Interviewer: The target is 4-carboxymuconolactone decarboxylase: MNNNNNENEVKNGLFPIGDENLAFQKYFTGLTFHNSLVKDSNVNVTVSNVSFKPGSRNNWHIHHNGYQILLVTGGEGWYQEEGKKARLLHPGDVVITLDGVKHWHGATKDSWFSHIAITAGTPIWEEPVSDADYDQLSTEDVNND

The starting minibinder is: MFLNLFLEDKEAARKTLEKIVKLLTPPKGMTPEEFLEYLFKVVMESKGDIEKLRKFFDKFAIDVGKKVDEKGNPYLKLKIRTPF

Modelled complex:
């Protein structure tokens, strides 16, 4: 059994991990890092390297008049759409979240997680994913599916 | 997400900056009201100096560009990066 929490894979990935995501901290549980890969107001999407410490995740949210594409680059994470089972993600996985779909994503409890995010539209932030819901979901999805 | 900020209209500029304050976590030790006044002071004192504004707003996950509307009025195009 590998006891690696994937910290080095995430921190030493192809793109720099960047700084702590303090500007948007109120929409996240736990510590995350953000490095904007495209810093040009003429480009209509955000392209970012996003990294989550174990247990960290964003709130439920929607991309209004937009979408989000996640290209998983490191570690192990969760992605869940409202009303569906959570999905485990590993490097090489691609997630597409279309306009209006309420969802969240973040690290598993034992692993760092990183992805490139290509995001259009305006985020509408909703409720946090509670520790109780997070812990219950992780146990159910890993052991019973 | 994009916002347009017109430096020549102080009331409109303040309203645009209010939207930014609502979206972001204020810097440590600032209330939202203090954050708004800080942003407003920097923006108005910049006099449209694009390089100063780009450096300043980069810390808040915002890209800045200078644009001109259809009537010829200059404005700042603010791109708020999505952090997730």
């Amino acid at each position: 059994m590998n006891n690696n929490n994937n910290e080095n894979e995430v921190k030493n990935g192809l793109f720099p991990i960047g700084d702590e995501n303090l500007a948007f901290q109120k929409y996240f549980t736990g510590l995350t890092f953000h490095n904007s890969l495209v810093k040009d107001s003429n480009v209509n999407v955000t392209v970012s390297n996003v990294s989550f410490k174990p247990g960290s995740r964003n709130n439920w949210h929607i991309h209004h008049n937009g979408y989000q594409i996640l290209l998983v680059t490191g570690g192990e994470g969760w992605y869940q759409e409202e009303g569906k089972k959570a999905r485990l993600l590993h490097p090489g996985d691609v997630v597409i979240t279309l306009d209006g779909v309420k969802h969240w994503h973040g690290a598993t409890k034992d692993s760092w997680f990183s992805h490139i995010a290509i995001t259009a539209g305006t985020p509408i932030w909703e409720e946090p994913v509670s520790d109780a819901d997070y812990d219950q979901l992780s146990t159910e999805d890993v052991n019973n599916d | 997400m994009f916002l347009n900020l017109f430096l020549e209209d102080k009331e409109a500029a303040r309203k645009t900056l209010e939207k930014i304050v609502k979206l972001l976590t204020p810097p440590k030790g600032m209330t939202p009201e203090e954050f708004l006044e800080y942003l407003f002071k920097v923006v108005m004192e910049s006099k449209g100096d694009i390089e100063k504004l780009r450096k300043f707003f980069d810390k808040f996950a915002i890209d800045v560009g200078k644009k001109v509307d259809e009537k010829g009025n200059p404005y700042l195009k603010l791109k708020i990066r999505t952090p997730f």

Designer: All the structures and binding outcomes here are computed, and none is measured.

Interviewer: Does the variant with isoleucine in place of the binder's Phe2 bind less well than the starting design?

Designer: No, it is predicted to bind about as well. Either side chain rests against target Asn44, so the aromatic ring seems dispensable. The starting design stays.

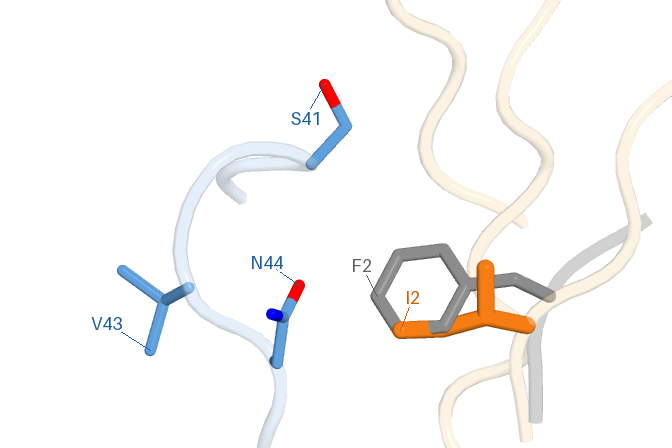
Isoleucine (orange) in place of Phe2 (gray), with target Ser41, Val43 and Asn44 in blue. In every panel, a dashed line is a polar contact in that particular model; the description keeps to bonds found in a majority of the models.

Interviewer: What do valines in place of Phe2 and Ile62, with phenylalanine in place of Thr82, do to affinity?

Designer: Nothing meaningful in the prediction, so none is kept. Binder Val2 loses target Asn44, and position 62 makes no steady contact either way. Binder Phe82 meets target Phe24 and Pro123 but gives up Thr119 and a backbone hydrogen bond to Thr46, perhaps an even trade.

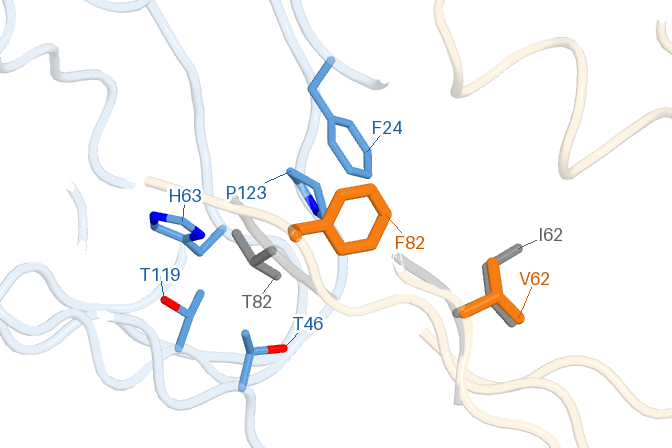
Phenylalanine in place of Thr82 and valine in place of Ile62, with target Phe24, Thr46, Thr119 and Pro123.

Interviewer: Describe the change in predicted affinity with glutamate in place of Val64.

Designer: It falls sharply, and valine stays. Binder Val64 only grazes target Ser41, yet the variant cannot be placed reliably on the target. A charge on this strand may disturb the binder's own packing.

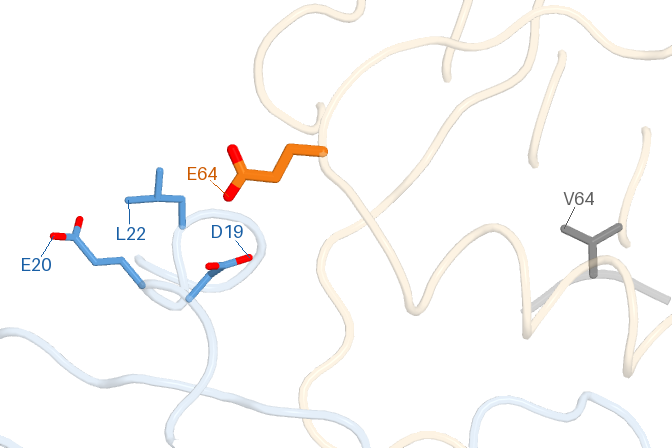
Glutamate in place of Val64, overlaid on the earlier pose, with target Asp19, Glu20 and Leu22.

Interviewer: Do threonines in place of Met1 and Asp63, with glutamate in place of Ile80, improve affinity?

Designer: No, predicted affinity drops steeply, and all are discarded. Originally, binder Met1 contacts target Gly121 and Thr122, binder Asp63 lies against the target's Lys39 to Ser41 loop, and binder Ile80 brushes target Phe24 and Thr46. No dependable complex emerges, and no single change can be blamed.

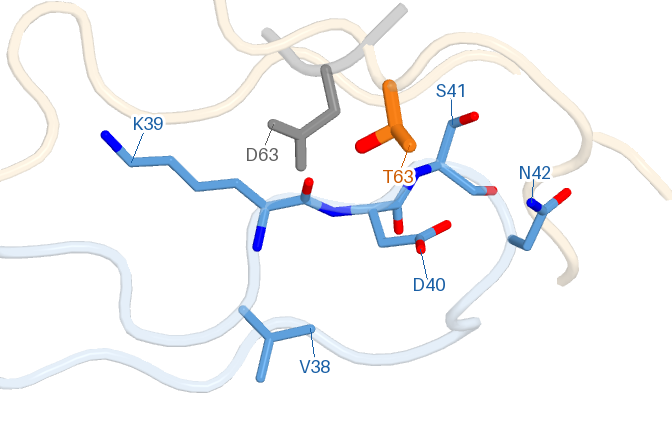
Threonine in place of Asp63, overlaid on the earlier pose, with target Lys39, Asp40 and Ser41.

Interviewer: Could tyrosine in place of Leu23, threonine in place of Asp63 and aspartate in place of Lys77 weaken the interaction?

Designer: Unlikely; it is predicted to stay similar, and none carries forward. Binder Tyr23 adds packing against target Phe24, binder Thr63 keeps target Lys39 and Ser41 but loses Asp40, and binder Asp77 is peripheral. Threonine alone therefore seems unlikely to explain the previous round.

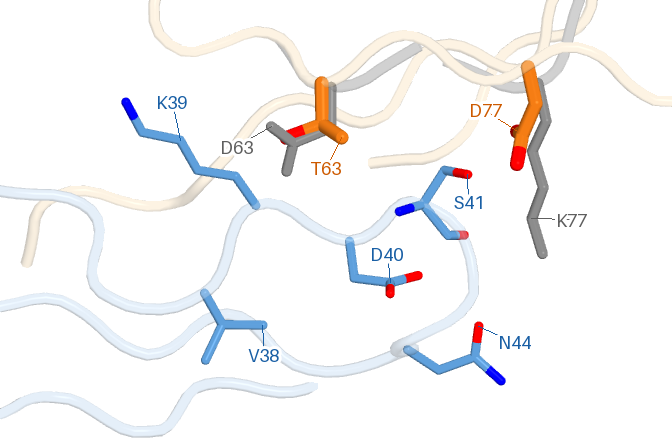
Threonine in place of Asp63 and aspartate in place of Lys77, with target Lys39, Ser41 and Asn44.

Interviewer: What happens when the binder carries arginine in place of Lys79?

Designer: Modelled binding stays level, so lysine remains. Both donate hydrogen bonds to the target backbone at Val43 and Val45. Arginine also reaches target Val38, but binder Asp63 and Thr82 lose hydrogen bonds, possibly cancelling the gain.

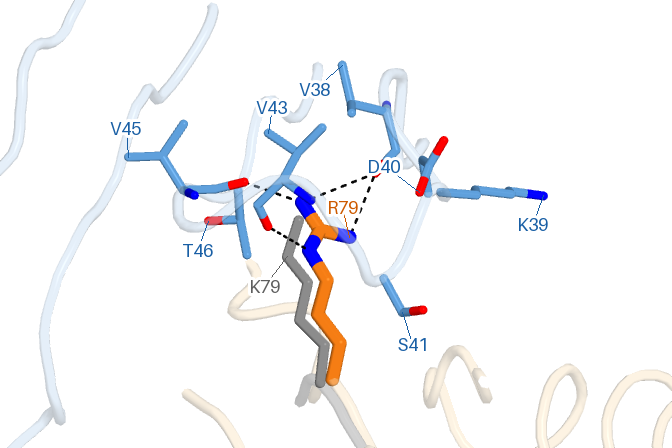
Arginine in place of Lys79, with target Val38, Val43 and Val45.

Interviewer: Does the variant with tryptophan in place of Lys22 bind less well than the best design so far?

Designer: No, about as well by prediction, and it is not adopted. This helix position bonds to target Lys26 through its backbone, which either residue supplies.

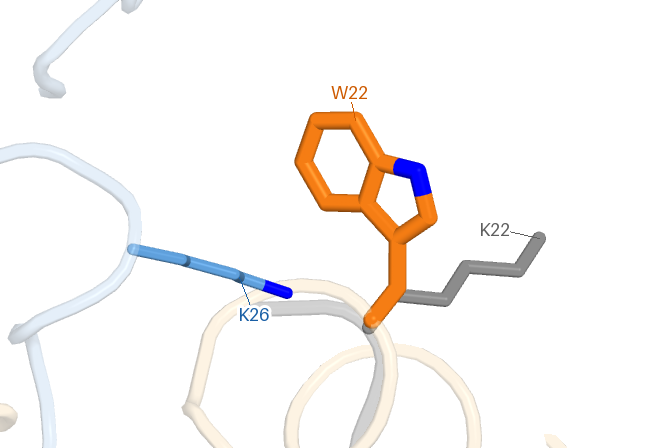
Tryptophan in place of Lys22, with target Lys26.

Interviewer: What does glutamate in place of Phe2 do to affinity?

Designer: Computed affinity holds steady, and phenylalanine stays. The contact with target Asn44 disappears, again suggesting that it contributes little.

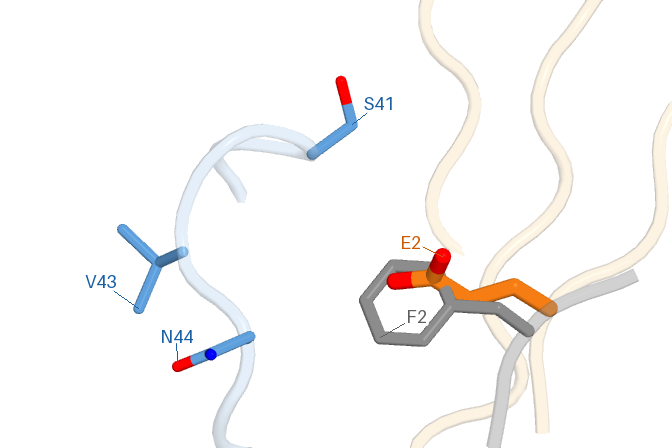
Glutamate in place of Phe2, with target Ser41, Val43 and Asn44.

Interviewer: Describe the effect of proline in place of Thr25.

Designer: Predicted affinity falls, so threonine remains. In its loop, binder Thr25 hydrogen-bonds to the target backbone at Ala23, Gln25 and Lys26. Proline merely touches Ala23, and binder residues 22 to 24 lose their backbone bonds too. Lacking both a hydroxyl and a backbone NH, proline probably unravels this network.

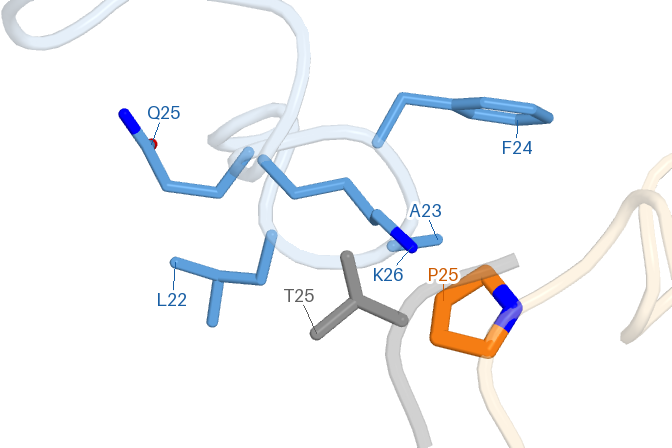
Proline in place of Thr25, with target Ala23, Gln25 and Lys26.

Interviewer: Tell me whether proline in place of Phe84 improves affinity.

Designer: No, predicted affinity is steady, and phenylalanine is retained. The binder's terminal Phe84 sits among target Phe28, His61, His63, Pro123 and Trp125. Proline instead meets target His34, Val50 and His115, with a backbone bond to Asn58 rather than Gln68. The pocket seems to accept either ring.

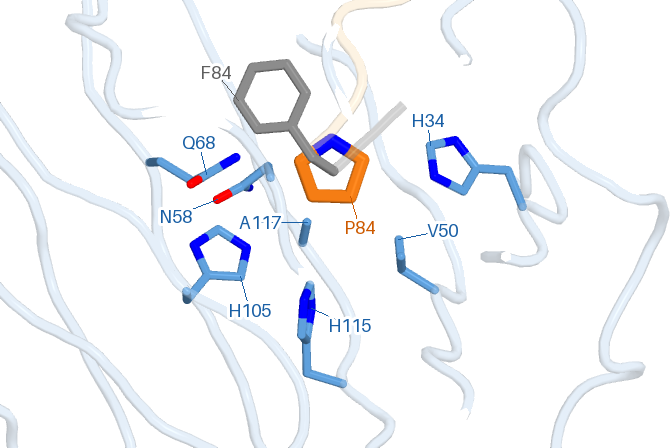
Proline in place of Phe84, with target His34, Val50, Asn58 and His115.

Interviewer: Could leucine in place of Phe2, tyrosine in place of Leu23 and lysine in place of Asp63 weaken the interaction?

Designer: Yes, it is predicted to weaken, and all are dropped. The binder's placement becomes uncertain, along with its former contacts at target Asn44, Tyr27 and the Lys39 loop. Positions 2 and 23 have tolerated changes, so a long, positive side chain beside target Lys39 is the suspect, though it is not isolated.

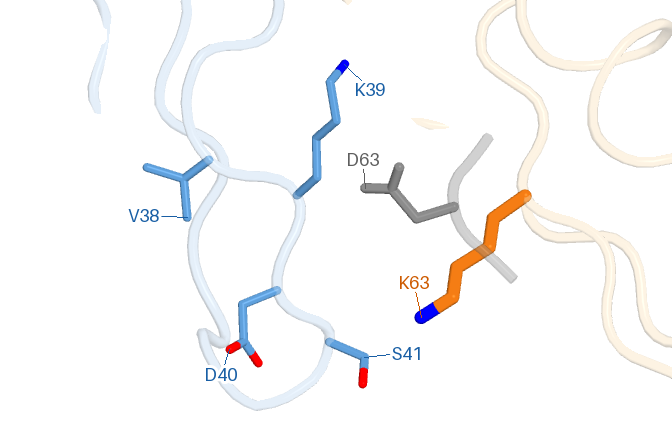
Lysine in place of Asp63, with target Lys39, Asp40 and Ser41.

Interviewer: What happens to binding with isoleucine in place of Leu23?

Designer: It is predicted to improve, making this the best design so far. Both residues make the same backbone hydrogen bond from the binder's first helix to target Tyr27, so the contacts do not explain the gain.

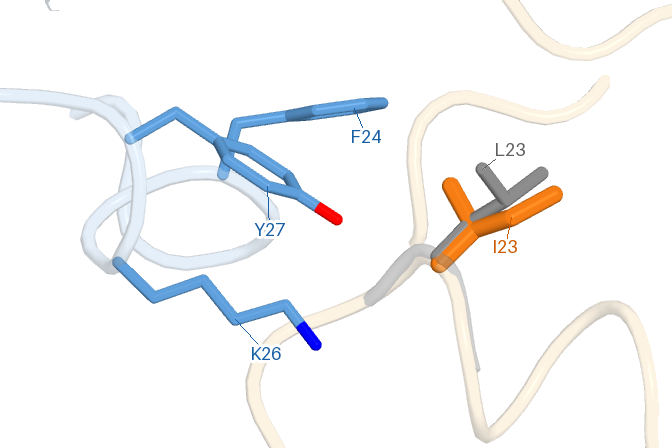
Isoleucine in place of Leu23, with target Phe24, Lys26 and Tyr27.

Interviewer: Does that design bind less well with isoleucine in place of Met1, tyrosine in place of Leu24 and serine in place of Asp63?

Designer: No, it is predicted to bind better, and all three carry forward. Binder Ile1 trades target Thr122 for Pro123 and Trp125, natural partners for a hydrophobic side chain. Binder Tyr24 lies against target Ala23 and Phe24. Binder Ser63 gives up target Asp40 and bonds to the backbone of Lys39; removing a negative charge beside Asp40 may help. This round cannot divide the credit.

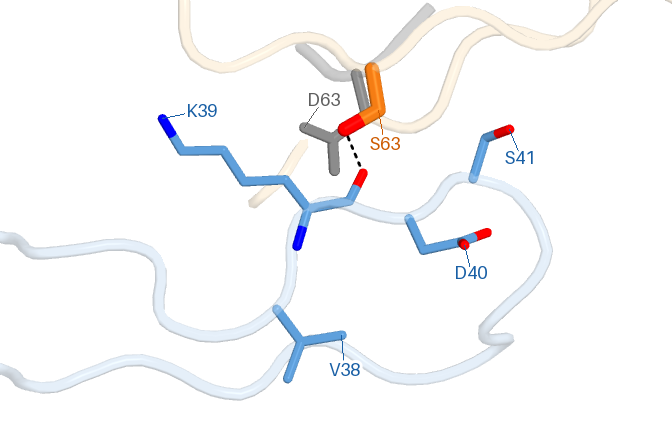
Serine in place of Asp63, with target Lys39, Asp40 and Ser41.

Interviewer: What does glutamine in place of Ser63 do to affinity?

Designer: It lowers predicted affinity greatly, leaving no trustworthy arrangement, so serine stays. Serine fits against target Ser41 while bonding to the Lys39 backbone. Glutamine can also hydrogen-bond, but is probably too long here.

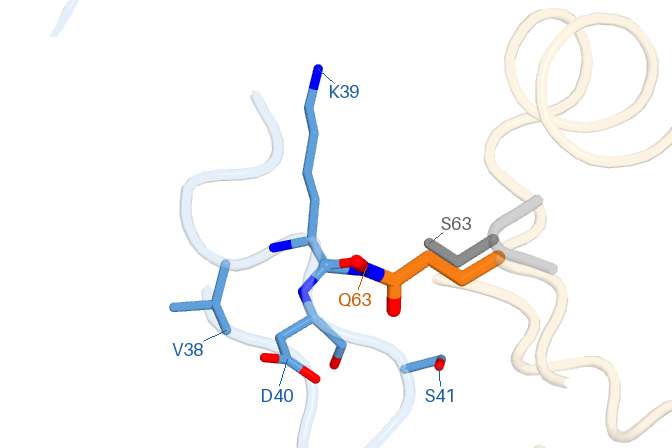
Glutamine in place of Ser63, with target Lys39, Asp40 and Ser41.

Interviewer: Describe the effect of proline in place of the binder's Lys41.

Designer: Predicted affinity holds steady, and the change is left out. Proline often disrupts helices, but at this site in the second helix neither residue steadily contacts the target.

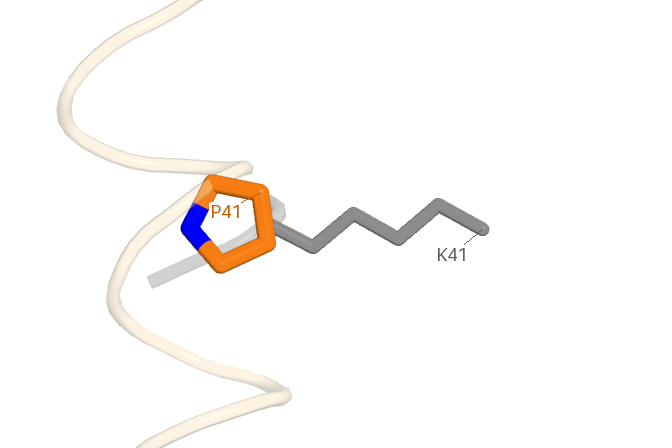
Proline in place of Lys41, with no target residue near enough to draw.

Interviewer: Do tyrosine in place of Thr25, glutamate in place of Ser63 and histidine in place of Gly65 improve affinity?

Designer: No, computed affinity drops heavily, and none is kept. Binder Thr25 and Ser63 both bond to target backbone, while binder Gly65 skims target Ser41. Larger residues may crowd any of these sites, but no reliable structure shows which.

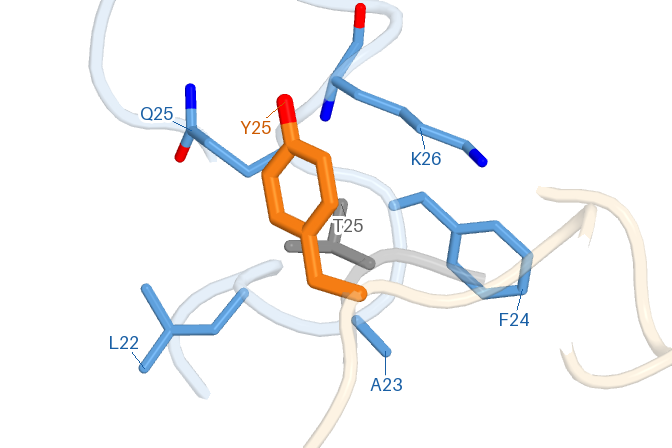
Tyrosine in place of Thr25, overlaid on the earlier pose, with target Ala23, Gln25 and Lys26.

Interviewer: Could leucine in place of Tyr24 weaken the interaction?

Designer: Unlikely; it is predicted to strengthen it, and this becomes the best design so far. The restored leucine keeps tyrosine's contacts with target Ala23, Phe24 and Lys26, while binder Ala61 and Thr82 now reach target Phe24, perhaps because leucine leaves more room. The earlier joint gain therefore probably comes from Ile1, Ser63 or both.

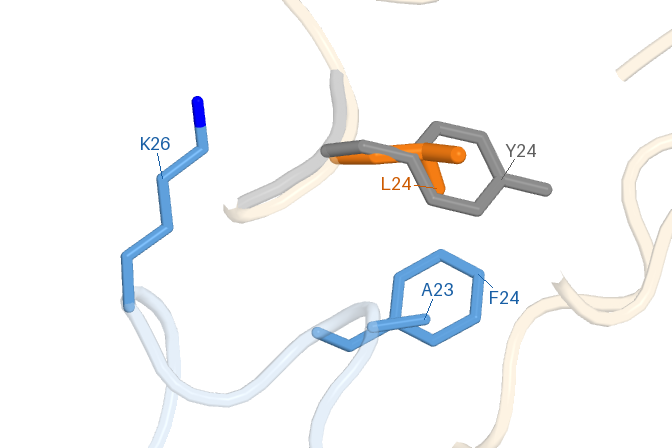
Leucine in place of Tyr24, with target Ala23, Phe24 and Lys26.

Interviewer: What happens when the binder carries phenylalanine in place of Asp58?

Designer: Modelled binding deteriorates badly, with no convincing placement, so aspartate stays. From the binder's third helix it forms a salt bridge with target Lys39. Phenylalanine cannot, which suggests that this charge pair matters.

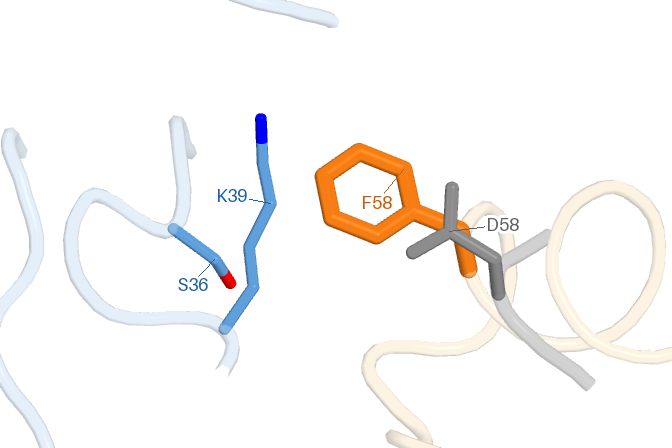
Phenylalanine in place of Asp58, with target Ser36 and Lys39.

Interviewer: Does the variant with serine in place of Thr25, valine in place of Phe60 and aspartate in place of Thr82 bind less well?

Designer: Yes, far less well by prediction, and it is set aside. Binder Ser25 preserves threonine's hydrogen bonds, and position 60 hardly reaches target Ala23 either way. Binder Asp82 exchanges packing against target Phe24 for a backbone bond to His34. A charge near that aromatic surface may be costly, or the smaller Val60 may loosen the binder's fold.

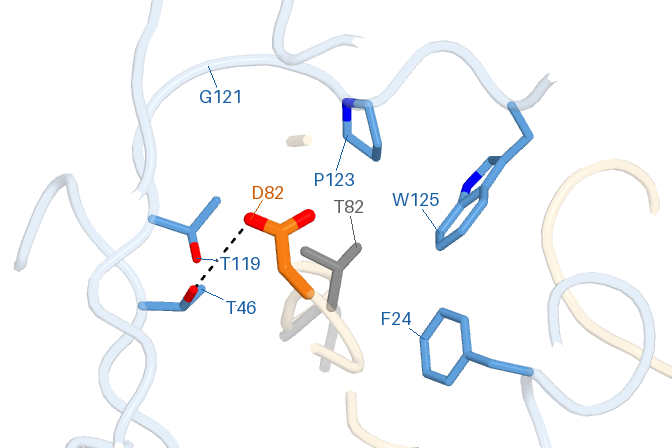
Aspartate in place of Thr82, with target Phe24, Thr46, Pro123 and Trp125.

Interviewer: Which design is best overall?

Designer: The one with isoleucines in place of Met1 and Leu23 and serine in place of Asp63. It is predicted to bind far better than the start, with a confidently modelled interface: IFLNLFLEDKEAARKTLEKIVKILTPPKGMTPEEFLEYLFKVVMESKGDIEKLRKFFDKFAISVGKKVDEKGNPYLKLKIRTPF

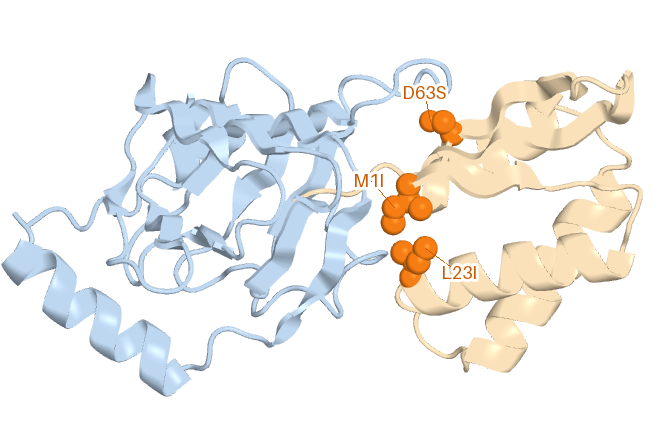
The final complex, target pale blue and binder pale orange, with side chains that differ from the start as orange spheres.

Interviewer: What does this target want from a binder?

Designer: The predictions favor mostly nonpolar cover for its aromatic surface. Binder Leu24, Ala61, Ile80, Thr82 and Pro83 gather around target Phe24, while binder Ile1, Ile23 and Phe84 meet target Trp125. Isoleucine is preferred to leucine at binder position 23, and leucine to tyrosine at 24, whereas 84 also accepts proline.

They also favor polar partners for the target's loops: threonine at binder position 25 for backbone hydrogen bonds, aspartate at 58 facing target Lys39, a short residue such as serine at 63, and lysine or arginine at 79. Binder positions 2, 22 and 41 appear forgiving.

They disfavor proline at binder position 25, phenylalanine at 58, long side chains at 63 and glutamate at 64. Acidic residues at 80 and 82 also look risky, though that evidence comes only from combined changes.